The target was a Reelin domain-containing protein from Sistotremastrum.

Target sequence: MFSKIFITFIAAVAVTAQGIESGTLTQYTTIPSSFTCGDASGDGPVIAVSPDMLEEFGCGHTVTVFFGTGASATSATATIGQLDTGITSLGNIKGPIILFTALGATGPGPISVTWEP

Starting binder sequence: MSLLERLEETLRLFEELYDMADEEDKPMVQKQVDVSRAVTESFRRLEESGELSEEMRREFEEAAEILRSLVERMKAAVERRLRAAARRALKSQ

Modelled complex:
């Protein structure tokens, strides 16, 4: 009985409200006049990622971004479309204010997020 | 594959990820190894003793699916970090 409750609780926490990548979301200081990926940037909101992450997933790849923990965590989708060579941690991303709003957060960050590529 | 075999394979995969992870990430991977091992040992004990109810079996099946999904996602993340490190090493030569 106790083992069943423990198993269910652990499994539920591991699945809900977390992406496998962890880092910060920071707001664009200046919205790029054109994104690195151009028309291939996807439906957005368009995020900037490290060079390694752009290489791994490519332009227009949809991700899910999570903000907060537990039952009150929020999520929103975004697309990879901008290269930022100043991003050195694989988990760090930049995004527009509309992504913050979709997550129930305020800019300019940094805020702690997880995300699922 | 039997449920026990699935749980044991997932545990082995977490243990392999521990060996691959850099020192900064090892504590987090170890935590998942410990959870996976505890689930596997609990299932084995209950199955061997005949104390495993149908409801408990269903819960273990759900846990096995969750742990397998997690280990596959962690494997992908660890491999991304290894590839990124290899690229940086090549650039520094």
């Amino acid at each position: 009985m106790f083992s069943k409750i423990f198993i269910t609780f652990i499994a539920a926490v591991a699945v809900t409200a977390q992406g496998i990548e962890s880092g910060t979301l920071t707001q664009y200081t200046t919205i790029p006049s054109s994104f690195t990926c151009g028309d291939a940037s996807g439906d957005g909101p368009v995020i900037a990622v490290s060079p390694d992450m752009l290489e791994e997933f490519g332009c227009g790849h949809t991700v899910t971004v999570f903000f907060g923990t537990g039952a009150s965590a929020t999520s929103a989708t975004a697309t990879i479309g901008q290269l930022d060579t100043g991003i050195t941690s694989l988990g760090n991303i930049k995004g527009p204010i509309i992504l913050f709003t979709a997550l129930g957060a305020t800019g300019p960050g940094p805020i702690s997020v997880t995300w699922e590529p | 594959m039997s449920l026990l075999e699935r749980l044991e394979e997932t545990l082995r995969l977490f243990e392999e990820l521990y060996d691959m992870a850099d020192e900064e990430d090892k504590p987090m991977v170890q935590k998942q190894v410990d959870v996976s091992r505890a689930v596997t040992e609990s299932f084995r004990r209950l199955e061997e003793s005949g104390e495993l109810s149908e409801e408990m079996r269903r819960e273990f099946e759900e846990a096995a699916e969750i742990l397998r999904s997690l280990v596959e996602r962690m494997k992908a993340a660890v491999e991304r970090r290894l590839r990124a490190a290899a690229r940086r090493a090549l650039k520094s030569q």

All structures and effects on binding described here were computed predictions, not measurements.

## Mutant 1: R73V/M74R

Binding to the target was examined for R73V/M74R, and the predicted result was a large loss relative to the starting design. Both positions lay in the binder's third helix. Arg73 had formed a salt bridge with target Glu116 and a hydrogen bond to the backbone of target Gln18, while both Arg73 and Met74 had rested against target Ile20.

The mutant could not be placed reliably on the target. Valine cannot make arginine's polar bonds, and a charge at position 74 may have suited Ile20 poorly, but the two effects could not be separated.

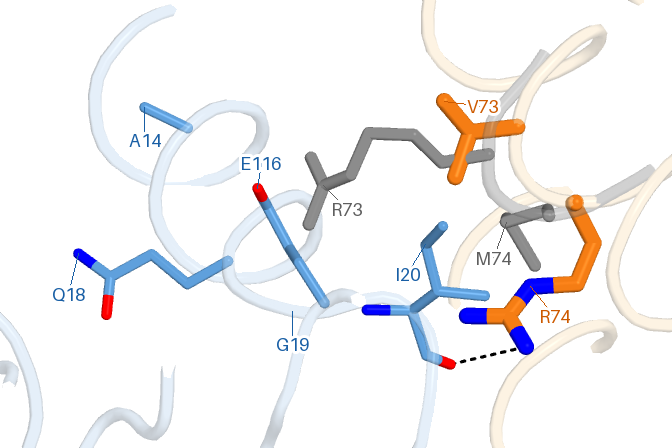
R73V/M74R near target Gln18, Ile20 and Glu116, with old side chains in gray, new ones in orange and target residues in blue. The close-ups each come from a single predicted structure, whose polar contacts are dashed; the text counts only contacts that most of the models share.

## Mutant 2: R73I

A check of R73I flagged its predicted affinity as down from the running best, still the starting design. Isoleucine kept the contact with target Ile20 but gave up the bonds to Gln18 and Glu116. The binder shifted: its Met28 reached target Ile20, its Arg80 gained a salt bridge to target Glu56, and its Ala84 left target Asp52. The net loss suggested that position 73 needed arginine's long reach and charged tip as well as hydrophobic bulk.

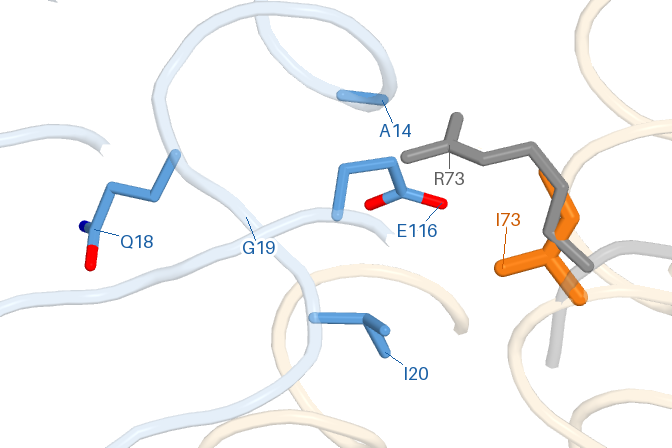
R73I beside target Gln18, Ile20 and Glu116.

## Mutant 3: E59K/I66P/R73A/R80M

The prediction marked E59K/I66P/R73A/R80M as a far worse binder than the running best. All four replacements fell in the third helix. Besides the bonds made by Arg73, they put at risk a hydrogen bond from Glu59 to target Thr8, the packing of Ile66 against target Val15, and a salt bridge from Arg80 to target Glu21. No dependable complex emerged. Proline may also have disrupted the helix, but no single replacement could be blamed.

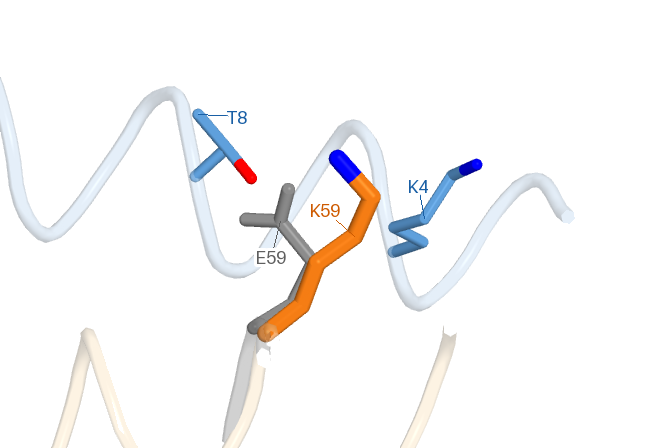
E59K, overlaid on the earlier design's pose, near target Lys4 and Thr8.

## Mutant 4: L70I

For L70I, modelled binding came out about level with the running best, and the replacement was not kept. Leu70, in the third helix, had only grazed target Ala14 and Ile20. Ile70 lay against target Thr16 as the binder repositioned. Exchanging two hydrophobic side chains of equal size apparently traded one modest contact for another.

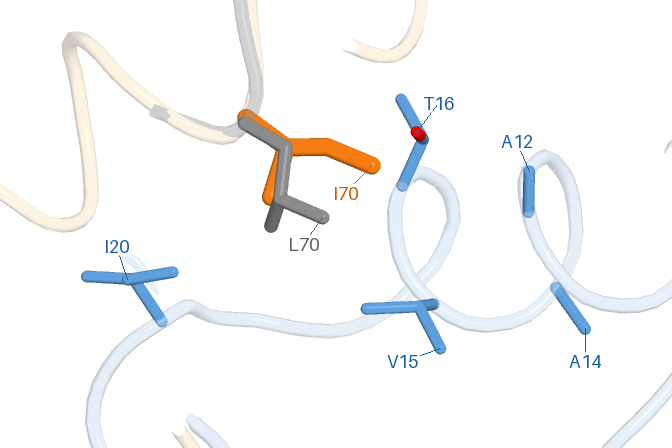
L70I among target Ala14, Thr16 and Ile20.

## Mutant 5: F60I

Predicted affinity was flagged as up for F60I, which became the running best. Phe60, early in the third helix, had leaned on target Ile7, whereas Ile60 met target Phe6. The binder moved, and its Glu59 lost touch with target Lys4. A smaller side chain may have let the helix settle differently along this hydrophobic stretch, though the contacts did not clearly explain the gain.

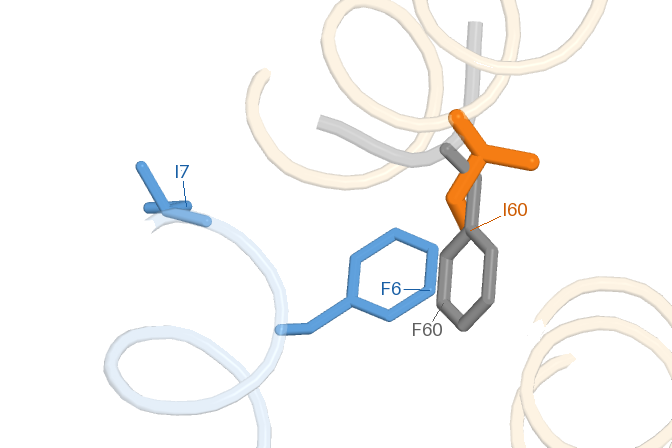
F60I next to target Phe6 and Ile7.

## Mutant 6: R80Y

R80Y was expected to be a much worse binder than the running best. In the third helix, Arg80 had paired with target Glu21 while lying against target Met53, Glu56 and Phe57. With tyrosine there, no credible bound arrangement was found. An aromatic ring offers packing surface but no positive charge, so it was probably a poor substitute between two acidic residues.

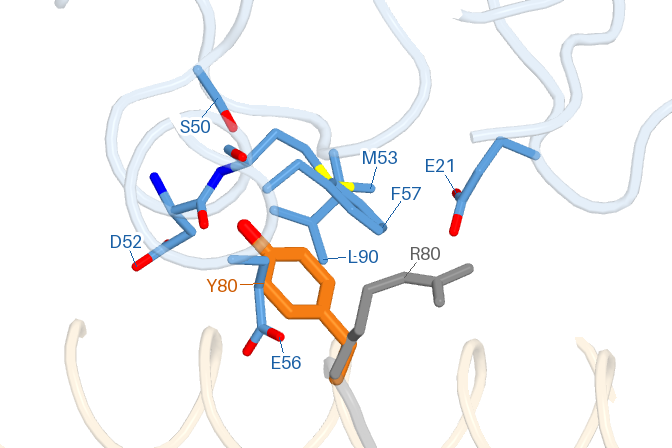
R80Y, overlaid on the earlier design's pose, with target Glu21, Met53, Glu56 and Phe57.

## Mutant 7: M56E/M74V

When binding was computed for M56E/M74V, the result was a gain over the running best, and both third-helix replacements were carried forward. Binder Met56 had made no lasting contact, while the new glutamate lay against target Ile5. Val74 only brushed target Ile20, which Met74 had contacted more fully, and binder Met28 now packed there. The shorter valine may have made room for Met28, but neither replacement was tested alone.

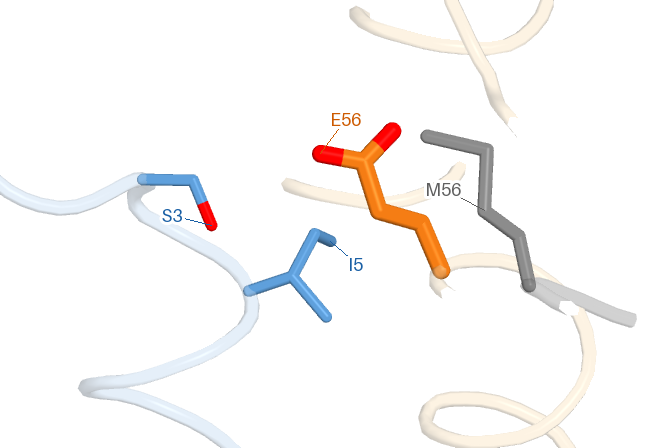
M56E near target Ser3 and Ile5.

## Mutant 8: Q32H

A check of Q32H showed predicted affinity essentially flat, leaving the running best unchanged. In the second helix, Gln32 had skimmed target Val15, and the histidine ring sat more fully against it. Elsewhere, binder Leu46 contacted target Lys4, binder Glu51 formed a salt bridge with that lysine, and binder Glu56 reached target Ser3. These extra contacts brought no evident benefit.

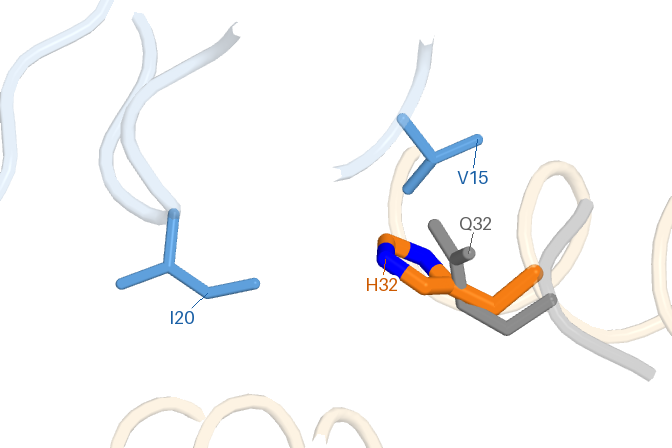
Q32H with target Val15 and Ile20.

## Mutant 9: Q32H/V35L/I60F/R81H

The prediction labelled Q32H/V35L/I60F/R81H a probably better binder, and it became the running best. In the second helix, His32 met target Thr16, and Leu35 spanned target Ala12, Val13 and Thr16, where Val35 had covered Ala11 and Ala12. Position 60 returned to phenylalanine, with no stable contact before or after. In the third helix, His81 replaced arginine's salt bridge to target Glu21 with a hydrogen bond and packing, and stayed against target Leu90. Binder Met28 left target Ile20.

Leucine's longer reach plausibly suited the largely nonpolar patch, but the credit could not be assigned. Only Q32H had been tried alone, and it had been neutral.

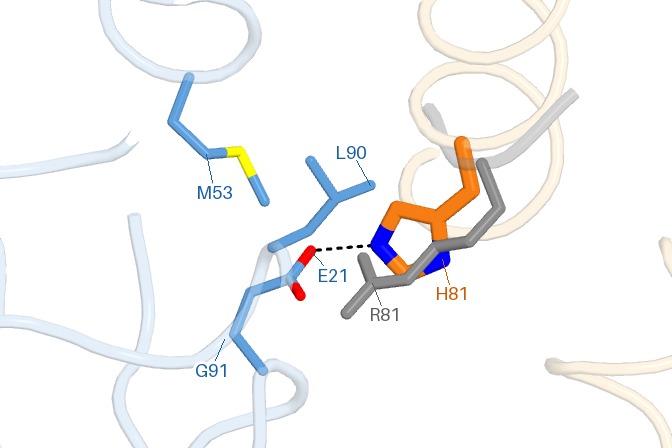
R81H beside target Glu21, Met53 and Leu90.

## Mutant 10: R83V/R88D

Modelled binding of R83V/R88D showed a large loss relative to the running best. Near the end of the third helix, Arg83 had formed a salt bridge with target Glu56, and Arg88 another with target Asp52. Neither new residue held a contact, and the aspartate may have been repelled by this acidic surface.

The binder shifted, breaking the hydrogen bond from its Arg73 to target Gln18, and parting its His81 and Ala84 from target Leu90 and Asp52, respectively. New contacts from binder Arg80 to target Glu56 and Leu90 evidently did not compensate.

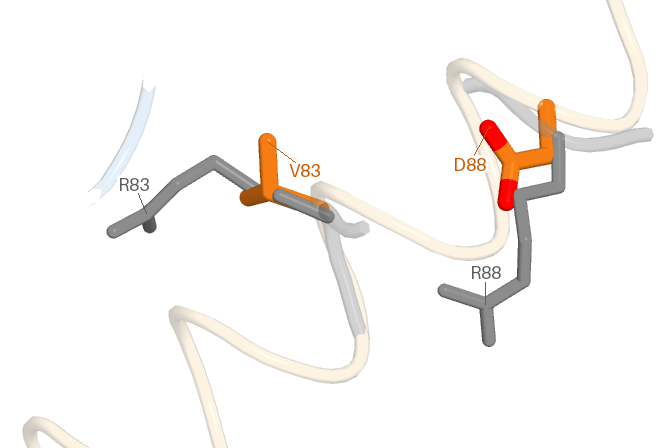
R83V/R88D, with the earlier binder overlaid on the new pose.

## Mutant 11: R80E/R83K

Computed affinity for R80E/R83K was flagged as sharply down from the running best. The two arginines had paired with target Glu21 and Glu56, respectively, and the mutant had no trustworthy placement. Lysine preserved the charge at position 83, whereas Glu80 reversed the charge facing both acids. That reversal seemed the likelier cause, although the pair did not isolate it.

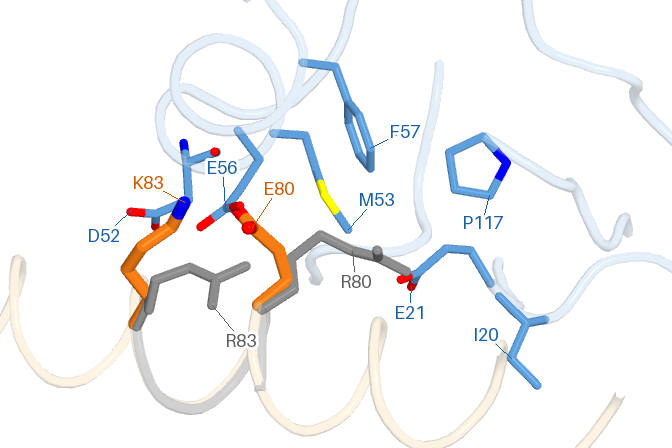
R80E/R83K, overlaid on the earlier design's pose, near target Glu21, Met53, Glu56 and Phe57.

## Mutant 12: E56L/R80H

E56L/R80H was predicted to be a far poorer binder than the running best. Binder Glu56 had lightly touched target Ser3, and Leu56 lay against target Lys4. His80 retained the packing with target Met53, Glu56 and Phe57, but the salt bridge to target Glu21 became a hydrogen bond and the binder moved. Histidine is shorter than arginine and mostly uncharged, so the result fitted a need for reach and charge at position 80, without ruling out a cost from Leu56.

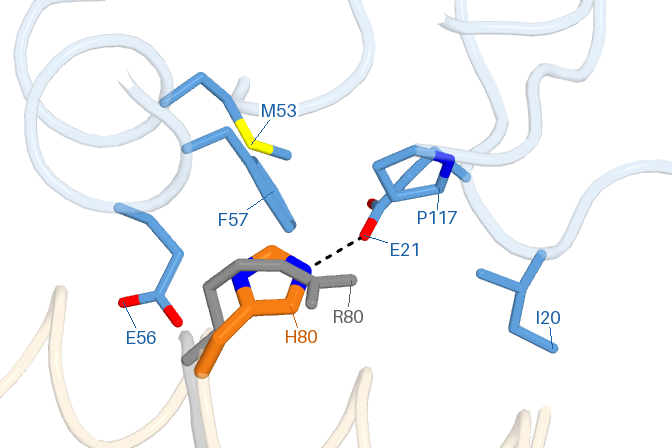
R80H among target Glu21, Met53, Glu56 and Phe57.

## Mutant 13: E56M

Binding was examined for the reversion E56M, and the prediction was near parity with the running best, which kept its glutamate. A faint contact with target Ser3 disappeared, and methionine found no regular partner. This tolerance hinted that M74V had mattered more in mutant 7, and R80H in mutant 12, although the background differed in the first case and the side chain in the second.

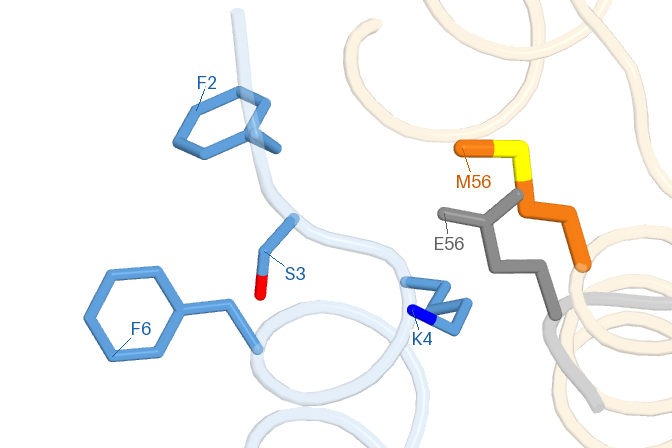
E56M near target Phe2, Ser3, Lys4 and Phe6.

## Mutant 14: V39A/L52K

Predicted affinity registered as roughly flat for V39A/L52K, so the running best stood. Val39, in the second helix, had rested on target Phe9, while the smaller alanine only grazed target Phe6 and Ile10. Binder position 52, in a loop, had no persistent contact as either leucine or lysine. The packing from Val39 therefore appeared dispensable.

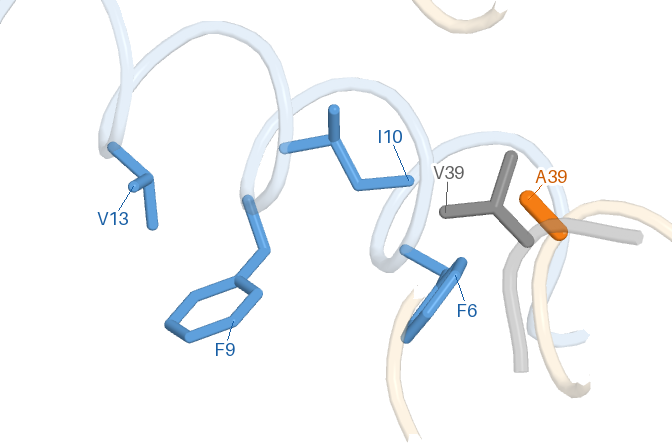
V39A with target Phe6, Phe9, Ile10 and Val13.

## Mutant 15: L35Q/A63I/R83H/R87Y

The prediction marked L35Q/A63I/R83H/R87Y as a much weaker binder than the running best. Leu35 had covered target Ala12, Val13 and Thr16, but the polar glutamine scarcely reached Val13. In the third helix, Ile63 lost alanine's slight contact with target Ile10. His83 and Tyr87 made no stable contacts, where the arginines had both paired with target Glu56, and Arg87 also with Asp52.

As in mutant 10, the binder shifted, its Arg73 and Ala84 losing contacts while its Arg80 gained some. The resemblance pointed to the missing positive charges, though lost hydrophobic packing may have contributed.

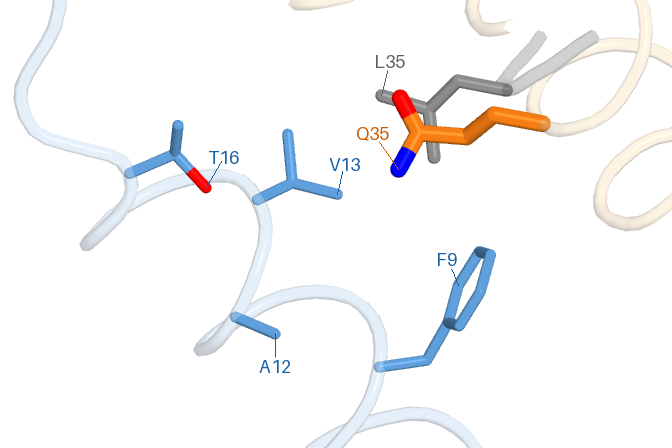
L35Q beside target Phe9, Ala12, Val13 and Thr16.

## Mutant 16: V39I

For V39I, computed binding was about equal to that of the running best, and valine was retained. Both side chains sat against target Phe9. Together with the earlier alanine replacement, this suggested that size mattered little among the aliphatic residues tried at this second-helix position.

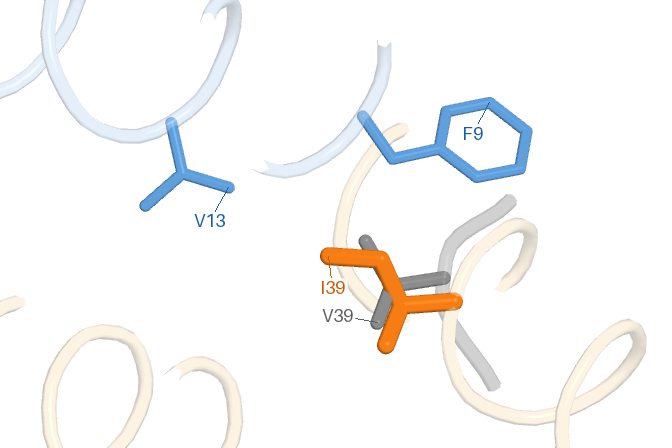
V39I next to target Phe9 and Val13.

## Mutant 17: H81Y

A check of H81Y put its predicted affinity below the running best. Tyrosine preserved histidine's hydrogen bond to target Glu21 and its packing with Glu21 and Leu90, and also reached target Met53. Binder Glu24 gained hydrogen bonds to target Ser89 and the Leu90 backbone, and binder Met28 returned to target Ile20. The contacts did not explain the loss, and showed that a busier interface need not rank higher.

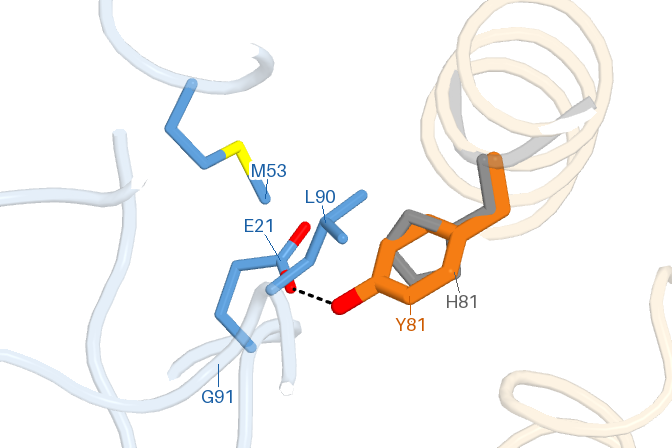
H81Y among target Glu21, Met53 and Leu90.

## Mutant 18: D22R

D22R was predicted to be a better binder and became the running best. Asp22, in the loop before the second helix, had no consistent contact, and Arg22 just brushed target Leu90. Binder Arg88 gained a hydrogen bond to the backbone of target Thr88. With so little direct contact, the benefit may have come from that bond or from a more favorable charge near an acidic part of the target.

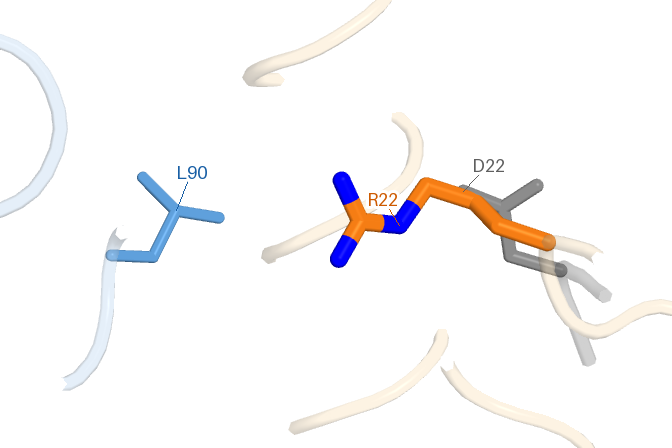
D22R near target Leu90.

## The overall best design

Mutant 18 was the best design, with predicted binding far better than that of the start. It carried D22R/Q32H/V35L/M56E/M74V/R81H, position 60 having returned to phenylalanine.

Final binder sequence: MSLLERLEETLRLFEELYDMAREEDKPMVQKHVDLSRAVTESFRRLEESGELSEEERREFEEAAEILRSLVERVKAAVERHLRAAARRALKSQ

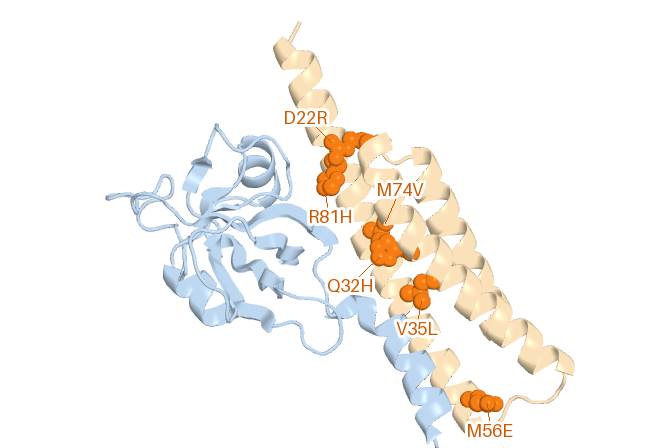
The whole final complex, with the target in pale blue, the binder in pale orange and side chains that differ from the start as orange spheres.

## What the target wanted from a binder

The predictions favored a row of arginines along the binder's third helix, facing the target's acidic residues. Single replacements supported this most directly for Arg73, which bonded to target Glu116 and the Gln18 backbone, and for Arg80, which paired with target Glu21 and lay across Met53, Glu56 and Phe57. Binder Arg83, Arg87 and Arg88 engaged the patch formed by target Asp52 and Glu56, though they were replaced only in combinations. Between the arginines, the small Ala77 fitted against target Ile20, and Ala84 against target Asp52 and Leu90. Histidine was preferred to tyrosine at binder position 81, and arginine to aspartate at 22.

A second, mostly hydrophobic surface met the target's helix from Phe6 to Val13 in the confidently modelled final complex. It comprised binder Leu35, Val39, Ser42, Glu56, Glu59, Phe60 and Ile66. A nonpolar side chain appeared to suit position 35, while 39 and 56 tolerated some variation.

The predictions argued against shortening or neutralizing the interface arginines, placing acids opposite the target's acids and, on less direct evidence, putting proline in the third helix. Every mutant with a large predicted loss had given up at least one arginine at binder position 73, 80, 83, 87 or 88.